# Design review: a minibinder against a Nitrospirota PilZ domain-containing protein

The surface covered by this minibinder was a patch of strands and adjoining loops on a PilZ domain-containing protein from Nitrospirota. It presented a mixture of small polar, hydrophobic and charged side chains.

Target sequence, possibly a single domain of the protein: MGFKRKHSRMDVGRSGQLQRGSLSASCTVLDVSESGMRIESRMFVKTGDSLQLTIDLGRGQALSCTIQPAHVRSPRFGAKITAITVENQERLTQILDERIQRQFSSR

Starting binder, 93 residues: SLNLDDLSDEEFEENKKRLIKSYKIIKKFVKKAKKKGRKKITKKELKDFVKDFEKKHGVKLNADELIEIMSGDEAEADDLEDYMDDITDEASQ

Here is the predicted structure of the unmutated complex.
């Protein structure tokens, strides 16, 4: 039996936007968990940067947080969440819970 | 401000090449300062170097992001070099 996931890590493929100062770029959030994510973007990043991420949730809703790249393998990087409001943390948790329920139900 | 999404593929490649060339030039400036015993570079010195270089050579350098990452009026020369090395290595992949 393999190592159990910490609640949920979902392959999501969601669109997002990165910003660092005056530089911005779209991105794809490849997967996400409550503490971290993998991202693909044209933006060149360095481990330890502070980036603002906005993820499009559809229907005019978005999730925003501050992230820090940890493992850079261009054009992808892993990042951890370094700041998030309670409201956005609740949105993240709801999305992860809903996707787990959908994946489980479709089996 | 610059949104990378506004660039065509060709414009993005040109921006990438200009970034690499710009950082090579700025690294030479930083290395010269280090050889004179300097450990820190001021934001003003960097801006002045870029403006003088652009005027002398009739070119545009890409330095805005490097300047923005300096949190104060100065930064360690080694940190500036490490940042530029990391970004140019990523851009060259």
């Amino acid at each position: 039996m393999g190592f159990k996931r910490k609640h949920s890590r979902m392959d999501v493929g969601r669109s997002g936007q990165l910003q660092r100062g005056s530089l911005s770029a779209s991105c794809t959030v490849l997967d996400v968990s409550e503490s971290g994510m993998r991202i693909e973007s044209r933006m060149f990043v360095k481990t330890g940067d502070s980036l603002q991420l906005t993820i499009d949730l559809g229907r005019g809703q978005a999730l925003s947080c501050t992230i820090q790249p940890a493992h850079v393998r261009s054009p992808r990087f892993g990042a951890k969440i370094t700041a998030i409001t309670v409201e956005n943390q609740e949105r993240l948790t709801q999305i992860l819970d809903e996707r787990i329920q959908r994946q489980f139900s479709s089996r | 401000s610059l949104n990378l999404d506004d660039l065509s593929d060709e414009e993005f490649e040109e921006n990438k090449k200009r970034l690499i060339k710009s950082y090579k030039i700025i690294k030479k400036f930083v290395k010269k300062a280090k050889k004179k015993g300097r450990k820190k570079i001021t934001k003003k010195e960097l801006k002045d170097f870029v403006k003088d270089f652009e005027k002398k050579h009739g070119v545009k350098l890409n330095a805005d992001e490097l300047i923005e990452i300096m949190s104060g009026d100065e930064a360690e020369a080694d940190d500036l070099e490490d940042y530029m090395d990391d970004i140019t290595d990523e851009a060259s992949q």

However plausible they seem, the structures and binding effects described here were all computed, not measured. Each candidate made one or two replacements in the binder, starting from the best design so far, and was compared with that design.

## Helices 3 and 4 and the chain ends

Candidate 1 combined Y83D and E90Y in helix 4 and was predicted to impair binding. Neither it nor the starting design could be placed reliably on the target, so contacts offered no explanation, and the two replacements could not be judged separately.

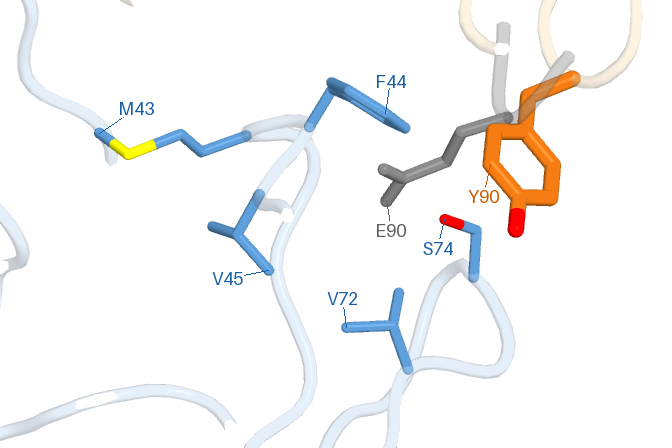
E90Y near target M43, F44, V45, V72 and S74, with the old side chain in gray, the new one in orange and target residues in blue. Here and below, any dashes link polar atoms that lie close in one sampled model; some don't hold up in repeat predictions, and the text doesn't count them.

Candidate 2, with D79E and I87L in the same helix, was also predicted to impair binding. Both replacements preserved chemical character, lengthening an acid and moving a hydrophobic branch, but the binder's position remained too uncertain to interpret them.

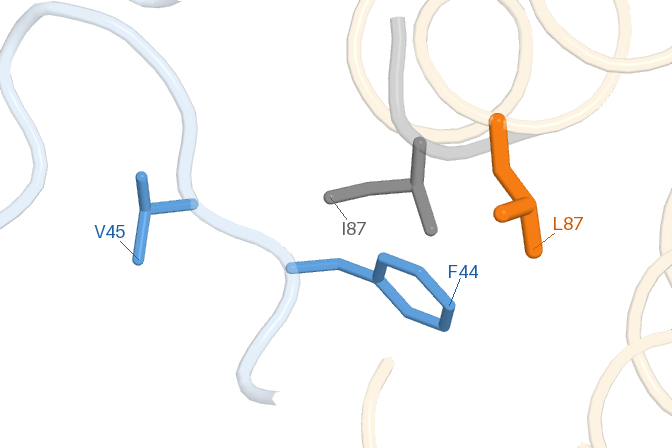
I87L with target F44 and V45.

For candidate 3, E65Y in helix 3, the prediction was impaired binding. An acid gave way to a bulky aromatic ring, with no dependable model of the complex to show what either touched.

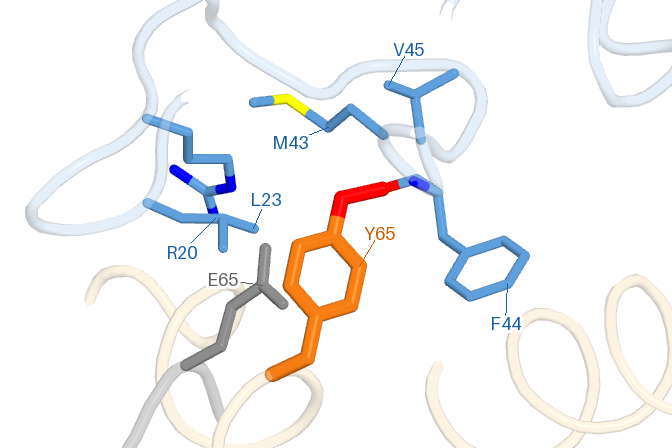
E65Y with target R20, L23, M43, F44 and V45.

L2A and Q93H, at opposite ends of the chain, made up candidate 4 and were predicted to impair binding. The binding geometry was again unresolved, leaving the cause open. The starting design remained the best so far.

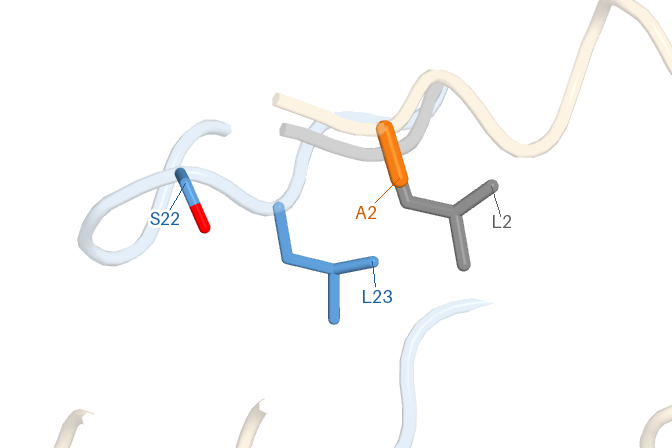
L2A beside target S22 and L23.

Candidate 5 carried E90A in helix 4 and was predicted to improve binding. The binder now took a well-defined position, with its A90 resting against target F44 and hydrogen bonding through its backbone to target S74. A methyl group probably suited the space beside that aromatic ring better than a long, charged glutamate, which is costly to shield from water. E90A was carried forward.

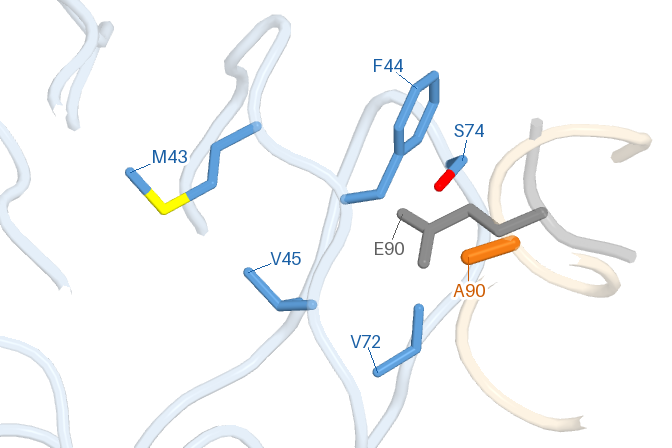
E90A with target M43, F44, V45, V72 and S74.

In candidate 6, E68S in helix 3 was predicted to impair binding. Like the glutamate, the serine touched target S22 and hydrogen bonded to both its backbone and its side chain, so the contacts did not explain the difference. A neutral hydroxyl may have been a weaker partner there than a carboxylate.

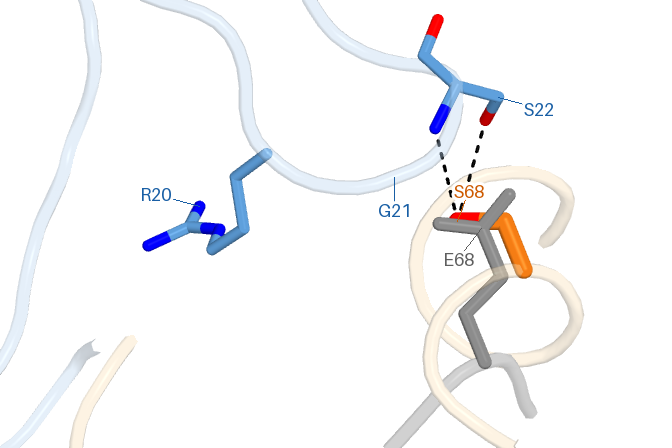
E68S beside target R20, G21 and S22.

## Around target F44 and the neighboring strand

A91L, the helix 4 replacement in candidate 7, was predicted to impair binding severely. Binder A91 had lain against target F44, and with leucine there the complex no longer had a reliable arrangement. The helix probably approached the ring too closely to accommodate a larger, branched side chain.

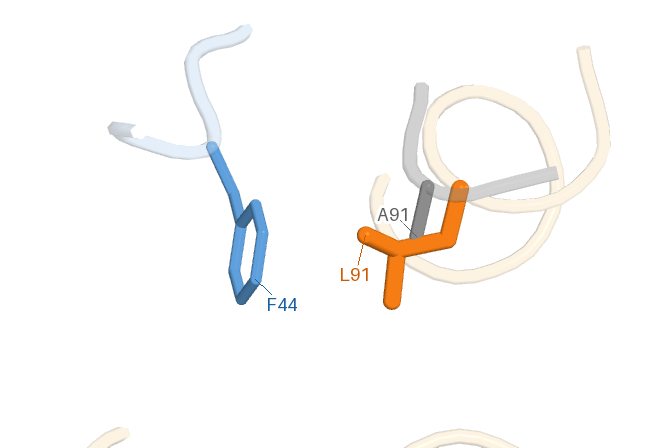
A91L with target F44.

Candidate 8 introduced N15Y in helix 1, and binding was predicted to improve. The asparagine had made no consistent contact with the target, whereas the tyrosine reached target F44. The added aromatic packing may have outweighed the loss of the hydrogen bond between the binder's A90 backbone and target S74. N15Y joined E90A in the best design so far.

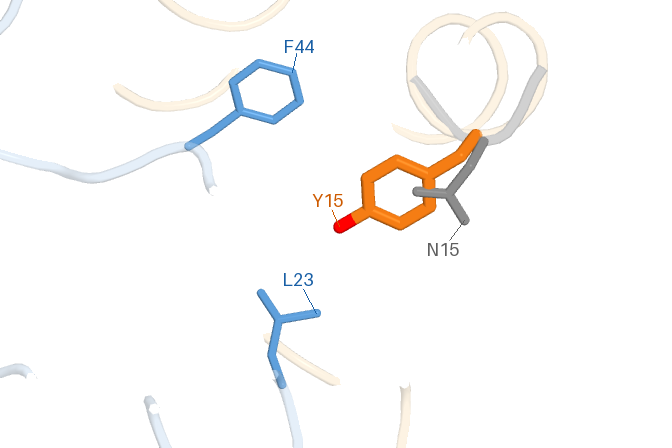
N15Y with target L23 and F44.

Candidate 9 paired L2E with L4F in the N-terminal loop and was predicted to impair binding greatly. Binder L2 had formed backbone-to-backbone hydrogen bonds with target S22 and S24 while touching target L23. Binder L4 had nestled among target L23, A25, R42 and M43, its backbone bonding to target S24 and R42.

After these replacements, the binder could not be positioned with confidence. A charge beside a hydrophobic residue, an oversized ring in a snug site, or both could have disturbed this strand-like pairing.

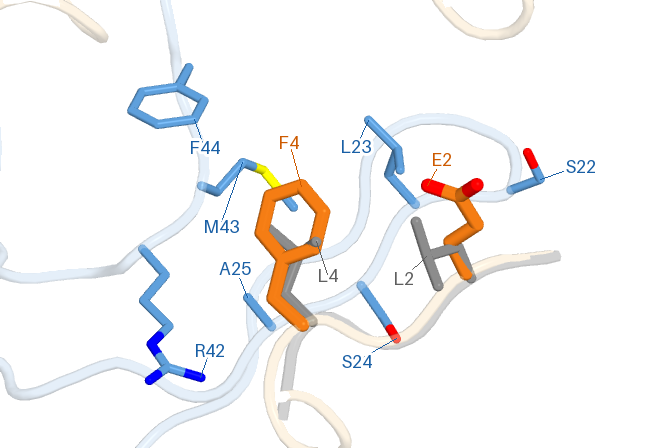
L2E and L4F with target S22 to A25 and R42 to F44.

Impaired binding was predicted for candidate 10, I87F in helix 4. The isoleucine had contacted target F44 and V45, but the phenylalanine kept only F44. Binder F12 and Y15 also lost contact with target F44, and binder D86 with target K46. These wider losses suggested that the larger ring had shifted how the helices sat on the surface.

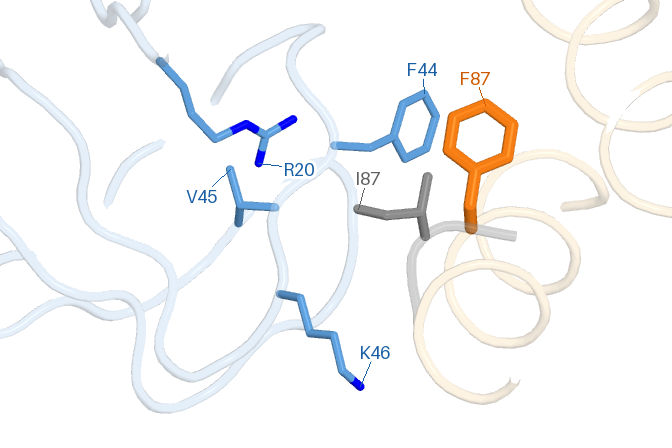
I87F with target R20, F44, V45 and K46.

## Near target R20 and K46

Candidate 11 combined E65G in helix 3 with M84F in helix 4, and the pair was predicted to impair binding sharply. Binder E65 had leaned on target L23, while the glycine only grazed target R20. Binder I69 gained a contact with target R20, but binder D86 parted from target K46, and binder Q93 lost its hydrogen bond to the backbone of target S74.

Neither side chain at binder position 84 engaged the target consistently. Glycine might have loosened helix 3, or phenylalanine might have upset the binder's own packing, but neither replacement was tried alone.

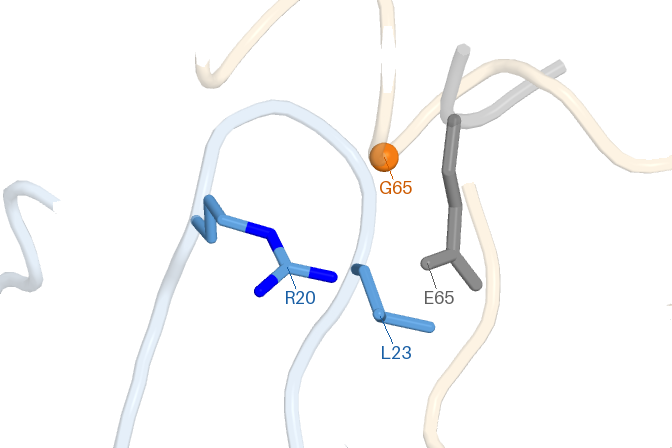
E65G with target R20 and L23.

K16T in helix 1 and D86A in helix 4, together in candidate 12, were predicted to improve binding. The threonine touched target F44, as the lysine had. The alanine stayed against target K46 but gave up the aspartate's salt bridge, and the binder's A90 backbone regained its hydrogen bond to target S74.

Smaller, uncharged side chains may have let the helices settle more comfortably, although the gain could not be assigned to either replacement. In this combination, at least, the salt bridge appeared dispensable. Both replacements were carried forward.

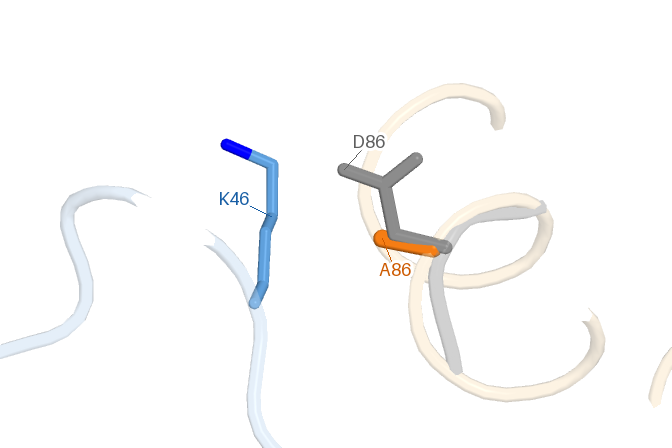
D86A beside target K46.

## Along the target's R20 to A25 segment

Candidate 13, L2F in the N-terminal loop, was predicted to leave binding essentially unchanged and was not kept. Phenylalanine preserved the leucine's backbone hydrogen bonds with target S22 and S24 and its contact with target L23. Either hydrophobic side chain seemed adequate at a position where the backbone supplied the polar interactions.

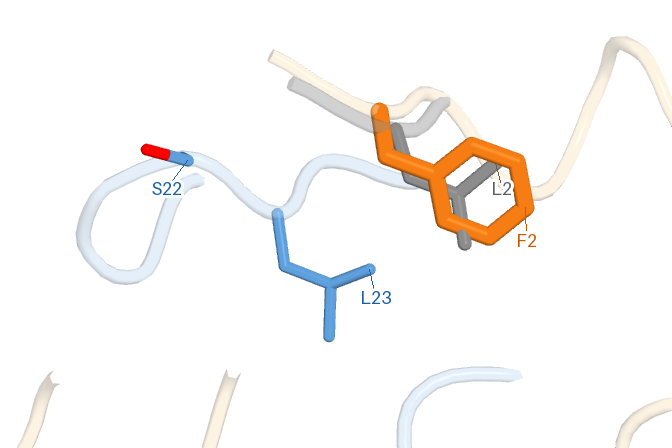
L2F with target S22 and L23.

With E65K and E68V in helix 3, candidate 14 was predicted to impair binding severely. The lysine still touched target L23 but lacked the salt bridge that binder E65 made to target R20 in the best design so far. Binder E68 had fitted against target G21 and S22 and hydrogen bonded to the latter, whereas valine merely brushed target R20 and G21.

Both replacements were plausible contributors. Lysine brought a positive charge near an arginine, and the valine side chain could not form hydrogen bonds.

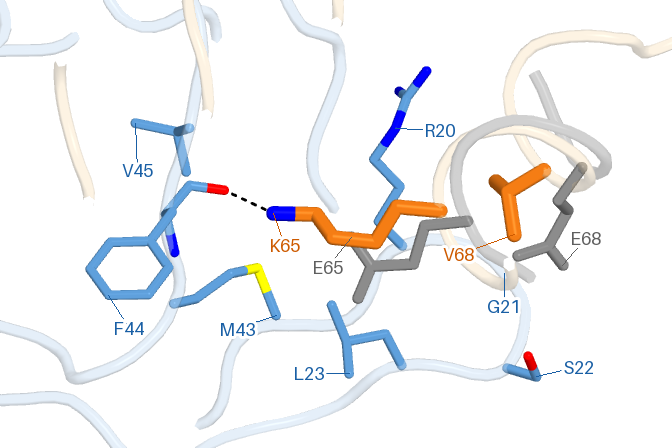
E65K and E68V with target R20 to L23 and M43 to V45.

For E65D, candidate 15, predicted binding stayed about the same. Aspartate retained both the salt bridge to target R20 and the contact with target L23, suggesting that the acidic group mattered more than its exact reach. The binder kept E65.

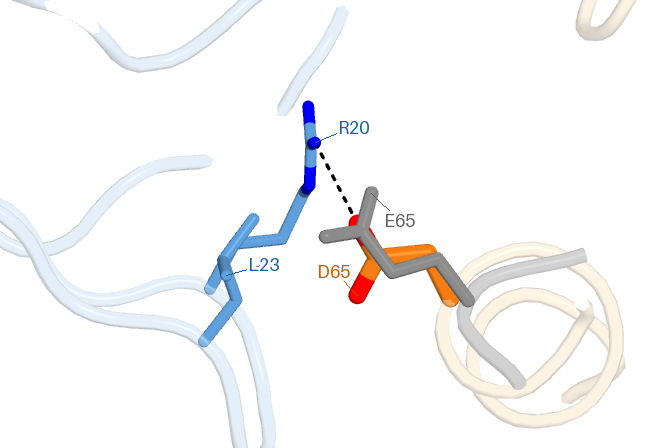
E65D with target R20 and L23.

Candidate 16 placed N3Y in the N-terminal loop and was predicted to impair binding. The asparagine had only skimmed target Q17, S24 and A25. Tyrosine made firmer contact with target S24, but binder E68 lost its packing against target S22. The ring may have gained its own contact at the expense of the fit nearby.

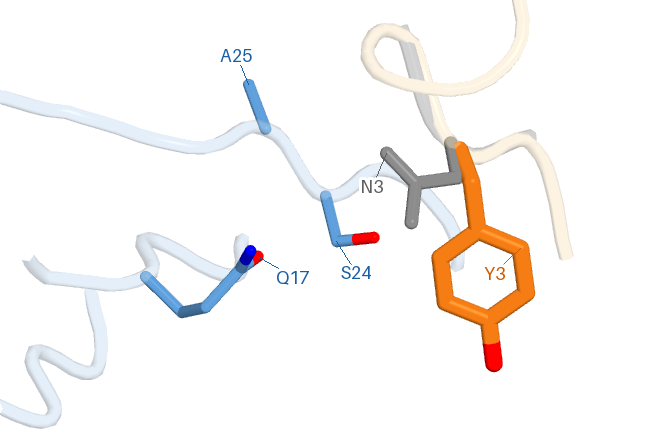
N3Y with target Q17, S24 and A25.

E68D in candidate 17 made little difference to predicted binding. The shorter acid no longer packed against target S22, but it kept the hydrogen bonds to that residue and still touched target G21. The bond from the binder's A90 backbone to target S74 was lost. Set beside the serine result, this suggested a preference for a carboxylate of either length. The binder kept E68.

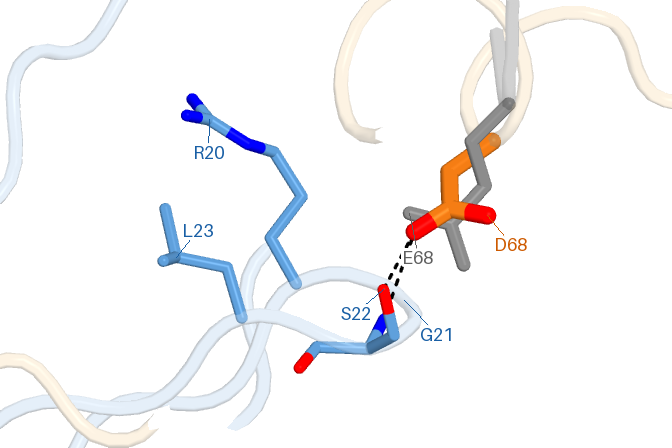
E68D with target R20, G21, S22 and L23.

## The interface as a whole

The best design overall was candidate 12, carrying N15Y, K16T, D86A and E90A. Together these were predicted to improve binding greatly over the start, and the interface was modelled with confidence.

Final binder sequence: SLNLDDLSDEEFEEYTKRLIKSYKIIKKFVKKAKKKGRKKITKKELKDFVKDFEKKHGVKLNADELIEIMSGDEAEADDLEDYMDAITDAASQ

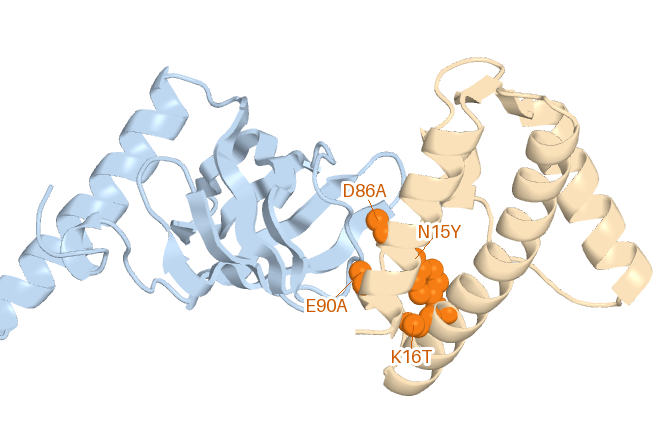
The final complex, with the target in pale blue, the binder in pale orange and the side chains that differ from the start as orange spheres.

The predictions favored a close, largely nonpolar fit around target F44, supplied by binder F12, T16 and L19 in helix 1 and I87, A90 and A91 in helix 4. Alanine suited binder positions 90 and 91, and isoleucine suited 87. Tyrosine was favored at binder position 15, although its earlier contact with target F44 was not among those of the final model. Binder Y83 and A86 lay against target K46, with no apparent need for an acid at 86 when T16 was present.

Along the target's S22 to S26 stretch, the models favored backbone pairing by the binder's N-terminal loop, with leucine or phenylalanine at position 2 and leucine retained at 4. They also favored acids at binder positions 65 and 68, facing target R20 and S22 respectively. Binder D5 hydrogen bonded to target S26, and binder D9 formed a salt bridge with target R42, but neither was varied.

The predictions argued against extra bulk at binder positions 3, 87 and 91, against glutamate at 90, and against giving up the carboxylate at 65 or 68.